User: The target is a HIT domain-containing protein from the Bacteroidota/Chlorobiota group.

Target sequence: MEKLWSPWRSHFIETHGEVPADFSPFRKAWESPSEDAANMVLYRGLLAFIILNKYPYNAGHLLVVPVRQIGDFGALDEAERHEMIDLVAFGTAVLKEALKPHGFNVGMNLGRTAGAAIENHVHMHIVPRWNGDANFMPTLSETRVVSQEMKDVYERLIIARDKLLNETRRGE

Starting nanobody, numbered sequentially along the chain: QVQLQESGGGLVQPGGSLRLSCAASGDISSINHMGWYRQSPGKQRELVATISAIGFTYHVYSVKGRFTISRENAKNAWYLQMNSLKPEDTGVYYCHAGFGGIEESWGQGTQVTVSS

A model of the two together, with the target as the first chain:
Amino acid sequence: MEKLWSPWRSHFIETHGEVPADFSPFRKAWESPSEDAANMVLYRGLLAFIILNKYPYNAGHLLVVPVRQIGDFGALDEAERHEMIDLVAFGTAVLKEALKPHGFNVGMNLGRTAGAAIENHVHMHIVPRWNGDANFMPTLSETRVVSQEMKDVYERLIIARDKLLNETRRGE
Amino acid sequence: QVQLQESGGGLVQPGGSLRLSCAASGDISSINHMGWYRQSPGKQRELVATISAIGFTYHVYSVKGRFTISRENAKNAWYLQMNSLKPEDTGVYYCHAGFGGIEESWGQGTQVTVSS
């Protein structure tokens, strides 16, 4: 069984201290479309969006997030759940085009005991995998070098997204 | 800016069919998704169906199997084929375009009346 590490939770606490009960970095990112590149928002749908995890276990770790801030997965509407799954399918297609992973882990952590760093806003993980990969994203200090690498990944994902969108518009 | 224009509404008997059309003009390449909404008298506007830029469709349960959203990229047009119409489908139908944020565009609406 492969381990999934989430340094996002540790880093979030270190930089922000205590988190207000109703705070969601996902809602903040959604509400700031002019900052999509800085927030690494990959795609905005009607009821859900895709964001690149800044503190990933693997390069290209995507999150699919409902626009509405809900902590209870069962409280999502049918339309919200339907679009989230469609965006998982699209996210894997973008990752295949951009990064050529050998496979994926897809899933959710519901609640703190399951490892959710953000309990008040559910999200699905798409974790690309390569043969022989391991814990490659240890907990590290933030540096310009790490930030630049994630910006490069984001740019590659955007190019792949645009290619796939253009193919869909042509009917190809 | 995107402008949306609906057409194809009208009066139809129960069990009949209509095809609604939505023509888009302006910066259509910025459209992230299109949708059809409806509003019955005294009720809030409700989602009927959506189609995303990536081609995925969704239909609410009450219309699934009877209504089909589609698009024709060559004409910058979106459609709602409505079959097996019921009196409960009566309302004003609005075309909607979203751009992946707070901005959105709505058509003026087209009346659909299903007389019992």

All structures and effects on binding discussed here are computed predictions, not laboratory measurements.

How does A53V+T57I alter the interaction between the binder and the target?

Advisor: The predicted interaction is essentially unaltered, so the starting nanobody remains the parent sequence. Both substitutions lie in CDR2. A53 grazes target Y43, L165 and T168, and the larger valine adds only a light touch on R169. I57 still brushes target H82 but no longer reaches D86. Binder F56 also gains packing against target F90, without evident benefit.

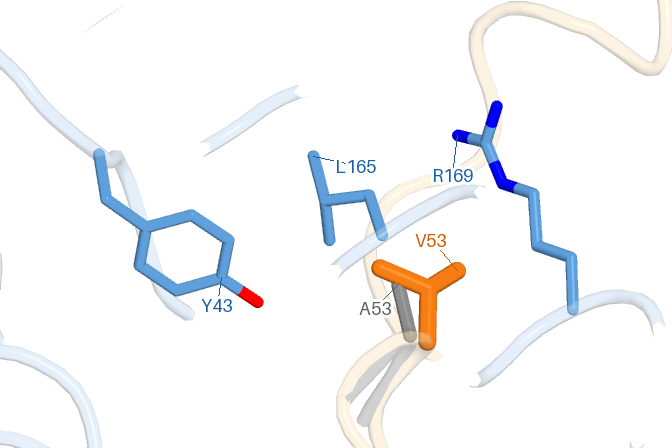
A53V beside target Y43, L165 and R169, with the old side chain in gray, the new one in orange and target residues in blue. Dashes in these pictures mark polar contacts in a single prediction; the description keeps to bonds found in a majority of the models.

User: Would N32T+G55R+F56L+Y58G likely compromise the binder's hold on the target?

Advisor: Yes, the predicted hold is far weaker. In the parent sequence, N32 in CDR1 hydrogen-bonds to the backbone of target R44. In CDR2, G55 skims target T168, F56 rests on D86, and Y58 covers E78, A79 and H82. The variant cannot be placed reliably, so its contacts are unknown. Removing two aromatic rings could be costly, but no single substitution can be blamed.

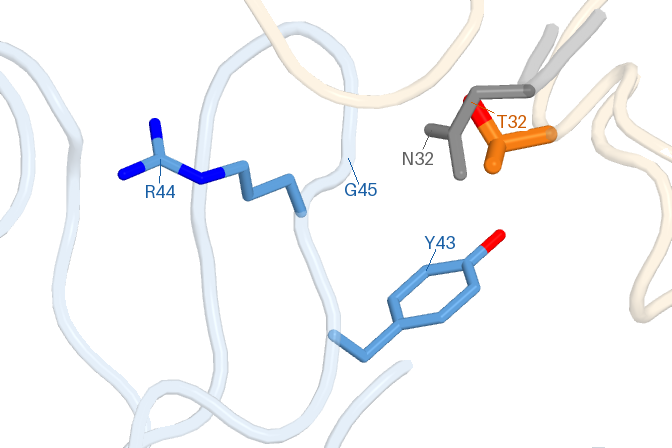
N32T with target Y43, R44 and G45.

User: Does N32D+Y58H compromise recognition of the target?

Advisor: Yes, predicted recognition is severely compromised, and no dependable bound arrangement emerges. Aspartate lacks the amide donor that N32 may use to bond with the target R44 backbone. Histidine offers a smaller, more polar ring than Y58 to the target helix carrying E78, A79 and H82. Either change could be responsible.

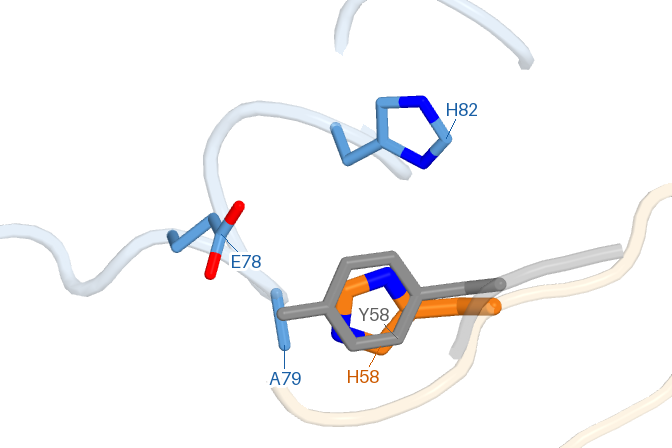
Y58H with target E78, A79 and H82.

User: T57I+Y58F: keep or toss, binding-wise?

Advisor: Keep; predicted binding improves, and this variant becomes the parent sequence. F58 gives up the tyrosine's hydrogen bond to target E78 but still lies against E78, A79 and H82. I57 grazes target H82 and drops the threonine's light contact with D86, while framework residue N73 stops packing against target R169. These losses do not explain the gain, though they suggest that the ring at binder position 58 matters more than its hydroxyl.

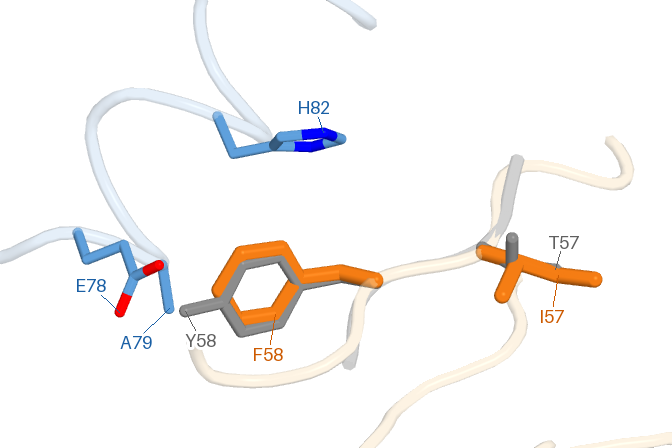
T57I+Y58F with target E78, A79 and H82.

User: Is binding lost with N32H+H33Q+S52Y+G55Y?

Advisor: Yes, predicted binding declines sharply. In the parent sequence, N32 bonds to the target R44 backbone and H33 rests against target G45 and L46. The small S52 and G55 just reach target Y43 and T168, respectively. Tyrosines might crowd those spots, or the CDR1 changes might disturb its contacts, but the modelled complex is too uncertain to tell.

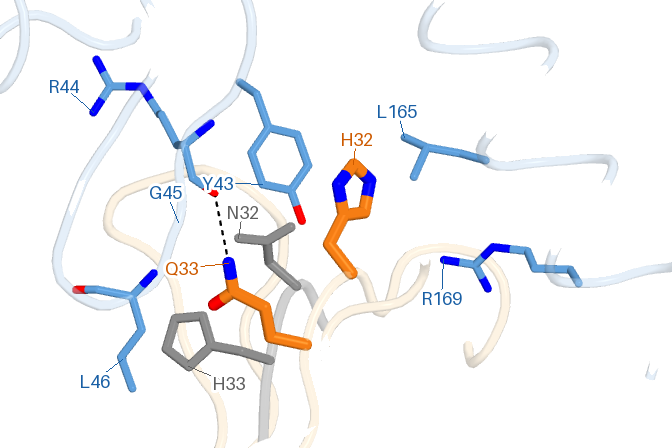
N32H+H33Q with target Y43, R44, G45, L46, L165 and R169.

User: Does A53S+I54V weaken binding?

Advisor: No, predicted binding looks unaffected, and the parent sequence stays. Serine turns the alanine's faint contact with target Y43 into a hydrogen bond. V54, one carbon smaller than isoleucine, sits against the same hydrophobic patch of target Y43, F90 and L165. A new hydrogen bond need not bring a net gain, since its partners often give up bonds to water.

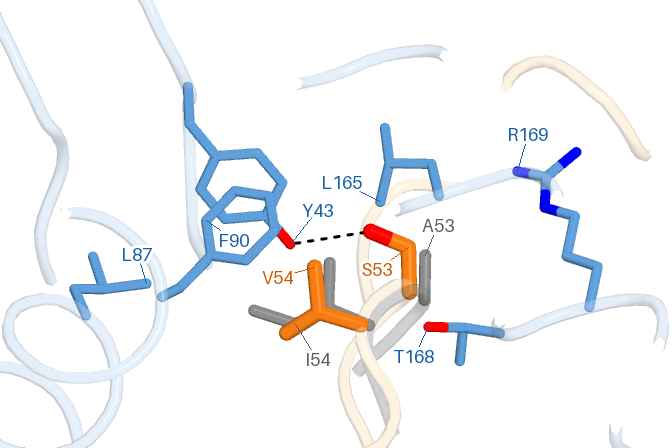
A53S+I54V with target Y43, L87, F90, L165, T168 and R169.

User: How does F56I+G101Y alter the interaction?

Advisor: The predicted interaction is greatly diminished, with no trustworthy placement of the binder. F56 had lain against target D86, and G101 in CDR3 had brushed target W30 and R44. Branched isoleucine may be a poor replacement for a flat ring, or tyrosine may cost CDR3 the room and flexibility that glycine provides.

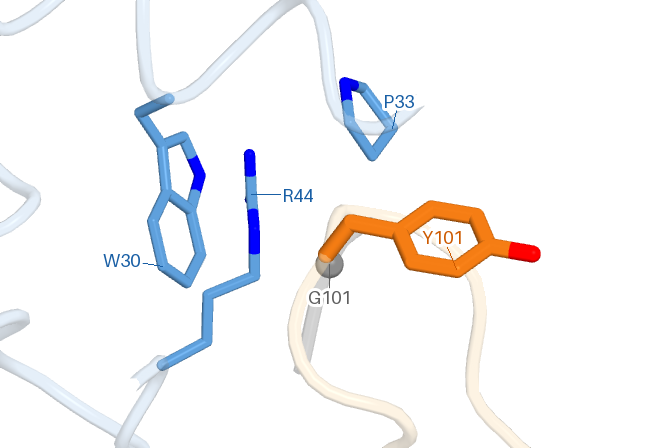
G101Y with target W30, P33 and R44.

User: Would N32E+A53E+F56Y+G100V likely loosen the binder's hold?

Advisor: Yes, the hold is expected to be much weaker. The variant changes both N32 and G100, which hydrogen-bond to target R44. It also puts a charge at binder position 53, near target Y43, and adds a hydroxyl to the ring facing target D86. Without a reliable bound structure, these possible causes remain guesses.

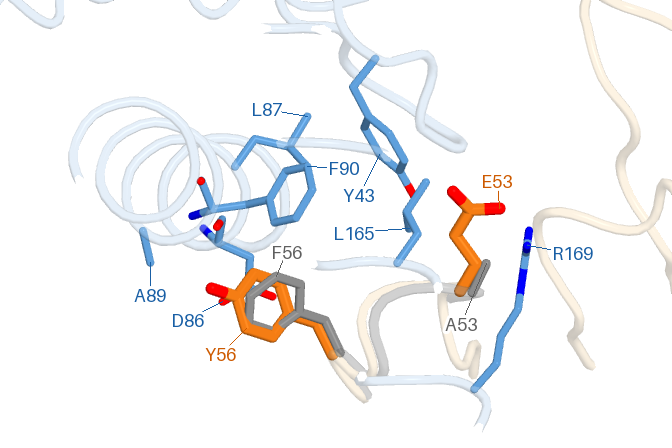
A53E+F56Y, with the variant laid onto the parent sequence's pose, beside target Y43, D86, L87, A89, F90, L165 and R169.

User: Does S29D+A53V+I54L+F58Y compromise recognition?

Advisor: No, predicted recognition is about the same, and these substitutions are not adopted. D29 in CDR1 brushes target R169, where serine had no stable contact, and V53 now packs against that arginine. L54 occupies the isoleucine's patch of target Y43, F90 and L165, and Y58 regains its hydrogen bond to target E78. The extra contacts bring no net advantage, although opposing effects could be cancelling.

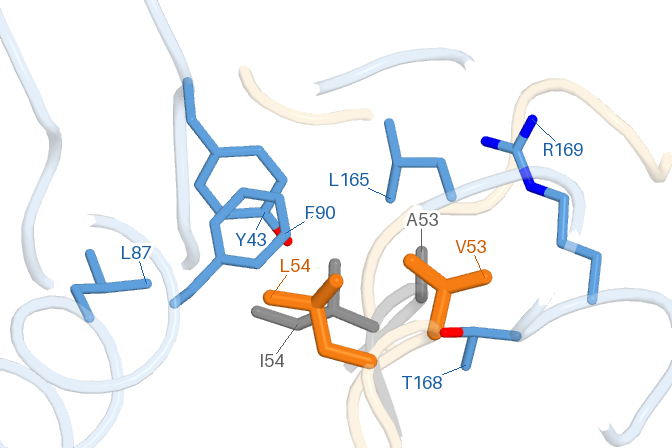
A53V+I54L with target Y43, L87, F90, L165, T168 and R169.

User: A53V+I54L+G100S+I102L: keep or toss?

Advisor: Keep; modelled binding improves, and all four substitutions enter the parent sequence. In CDR3, I102 had no lasting contact, whereas L102 settles against target W30, E31 and P33. S100 loses the glycine's backbone hydrogen bond to target R44 and only skims P33 and R44. V53 lightly touches target Y43, L165, T168 and R169, and L54 retains the hydrophobic patch. The new CDR3 packing is a plausible source of the gain, but this variant does not isolate it.

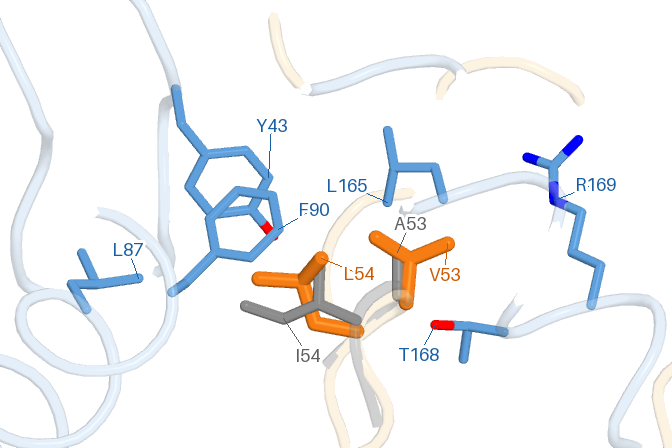
A53V+I54L beside target Y43, L87, F90, L165, T168 and R169.

User: Is binding lost with I57T+F58Y+L102I+E104D?

Advisor: Yes, computed binding falls steeply. Returning to I102 removes the packing against target W30, E31 and P33, perhaps because isoleucine branches closer to the backbone than leucine. T57 again grazes target D86 and Y58 again bonds to target E78, but together they undo an earlier favorable pair. Binder position 104 makes no stable contact with either side chain. The damage could come from CDR2, CDR3 or both.

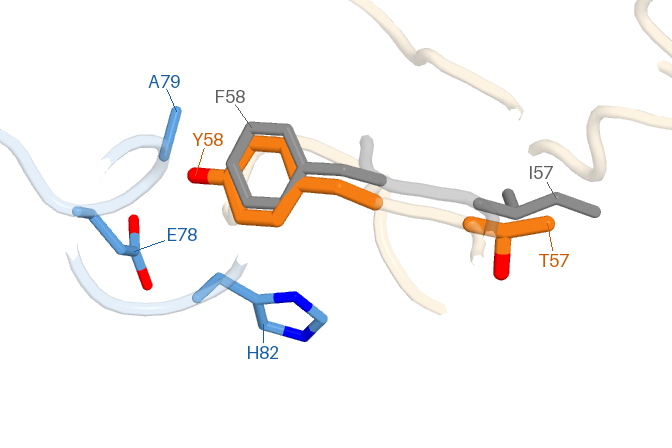
I57T+F58Y with target E78, A79 and H82.

User: Does I57L+F58Y weaken binding?

Advisor: Yes, it is predicted to. L57 adds a faint contact with target D86 to the one with H82, and Y58 keeps the ring's packing while adding the hydrogen bond to target E78. The contacts alone do not account for the decline. One possibility is that the bond fails to repay the cost of stripping water from the hydroxyl and carboxylate, though leucine may also contribute.

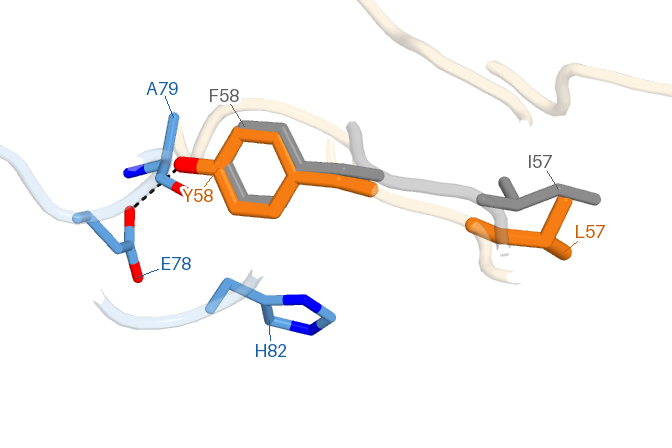
I57L+F58Y with target E78, A79 and H82.

User: How does N32Q+F58Y change the interaction?

Advisor: The modelled interaction is strongly diminished. Glutamine carries the same amide as asparagine on a longer arm, yet Q32 loses the bond to the target R44 backbone and merely brushes Y43 and R44. Y58 bonds to target E78 but now packs only against A79 and H82. Since F58Y also appears in a neutral variant, a likely inference is that binder position 32 needs the precise reach of asparagine.

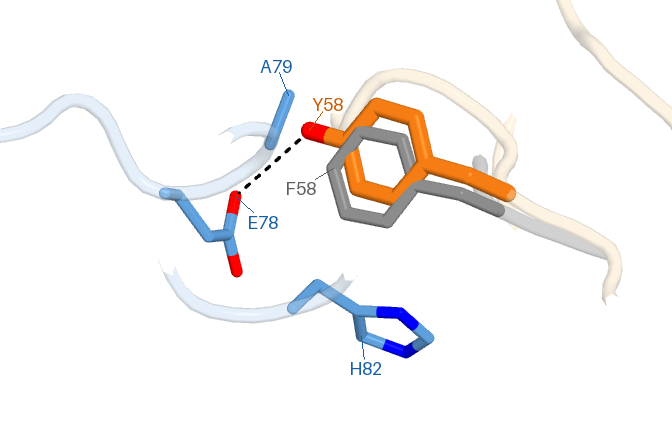
F58Y with target E78, A79 and H82.

User: Would L54P+S100P likely compromise the hold?

Advisor: Unlikely; the predicted hold stays about the same, and the parent sequence is retained. P54 meets target Y43, F90 and L165 as leucine does, and P100 skims target P33 and R44 as serine does. Binder F56 additionally rests against target A89. Proline restricts the backbone, so both loops appear able to accommodate that constraint.

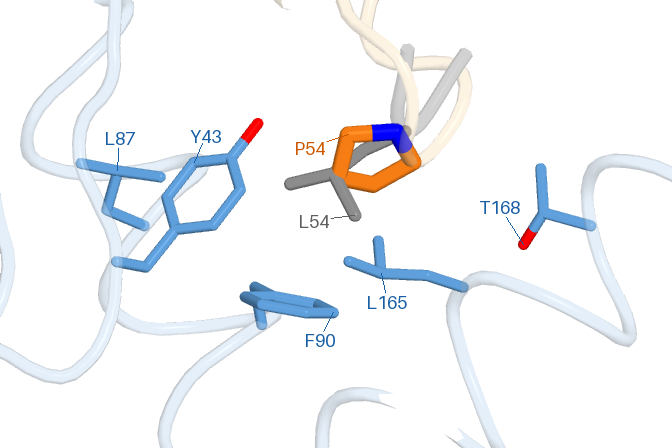
L54P with target Y43, L87, F90, L165 and T168.

User: Does H33T+S100G compromise recognition of the target?

Advisor: No, predicted recognition improves, making this variant the parent sequence. H33 had packed against target G45 and L46 and hydrogen-bonded to the L46 backbone and E83, while the smaller T33 keeps only the L46 packing. G100 restores its backbone hydrogen bond to target R44, and binder L102 loses its packing against target W30 and E31. The restored bond or an easier fit for threonine may outweigh those losses, but their contributions cannot be separated.

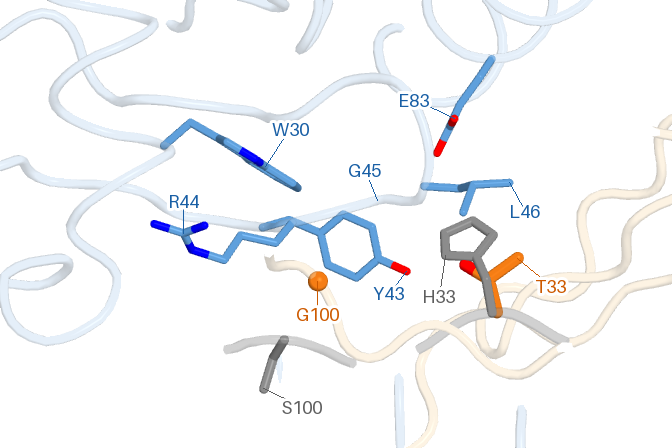
H33T+S100G with target W30, Y43, R44, G45, L46 and E83.

User: Which design is best overall, and what does this target want from a binder?

Advisor: The best carries H33T+A53V+I54L+T57I+Y58F+I102L. It is predicted to bind far better than the starting nanobody, with a confidently modelled interface.

Final sequence: QVQLQESGGGLVQPGGSLRLSCAASGDISSINTMGWYRQSPGKQRELVATISVLGFIFHVYSVKGRFTISRENAKNAWYLQMNSLKPEDTGVYYCHAGFGGLEESWGQGTQVTVSS

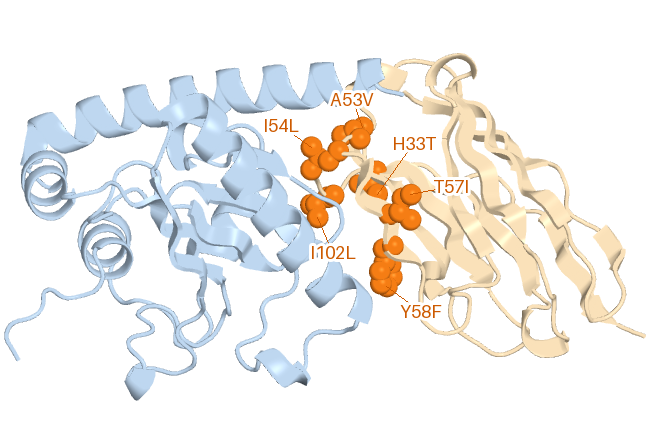
The whole final complex, with the target in pale blue, the binder in pale orange and side chains that differ from the start as orange spheres.

The predictions favor hydrogen bonds to target R44 combined with nonpolar packing from CDR2. Binder N32 and the backbone of G100 supply those bonds, although serine and proline are also accommodated at position 100. Nearby, binder T33 rests on target L46.

In CDR2, position 54 suits a nonpolar side chain against target Y43, F90 and L165, with leucine, isoleucine, valine and proline all tolerated. Phenylalanine is favored at binder position 56, against target D86 and F90, and at 58, against target E78, A79 and H82, with isoleucine beside it at 57. Leucine is the favored choice at binder position 102, though its packing does not persist in the final complex. The unchanged framework also takes part: the Y61 backbone bonds to target E78, and R71 and N73 lie against target E172, with R71 forming a salt bridge.

The predictions argue against replacing binder N32 or F56, or putting bulky residues at G55 or G101. Every variant that does so fares far worse, though always with other substitutions present. They also give no reason to pursue hydrogen bonds for their own sake: no variant that adds one through binder S53 or Y58 improves predicted binding.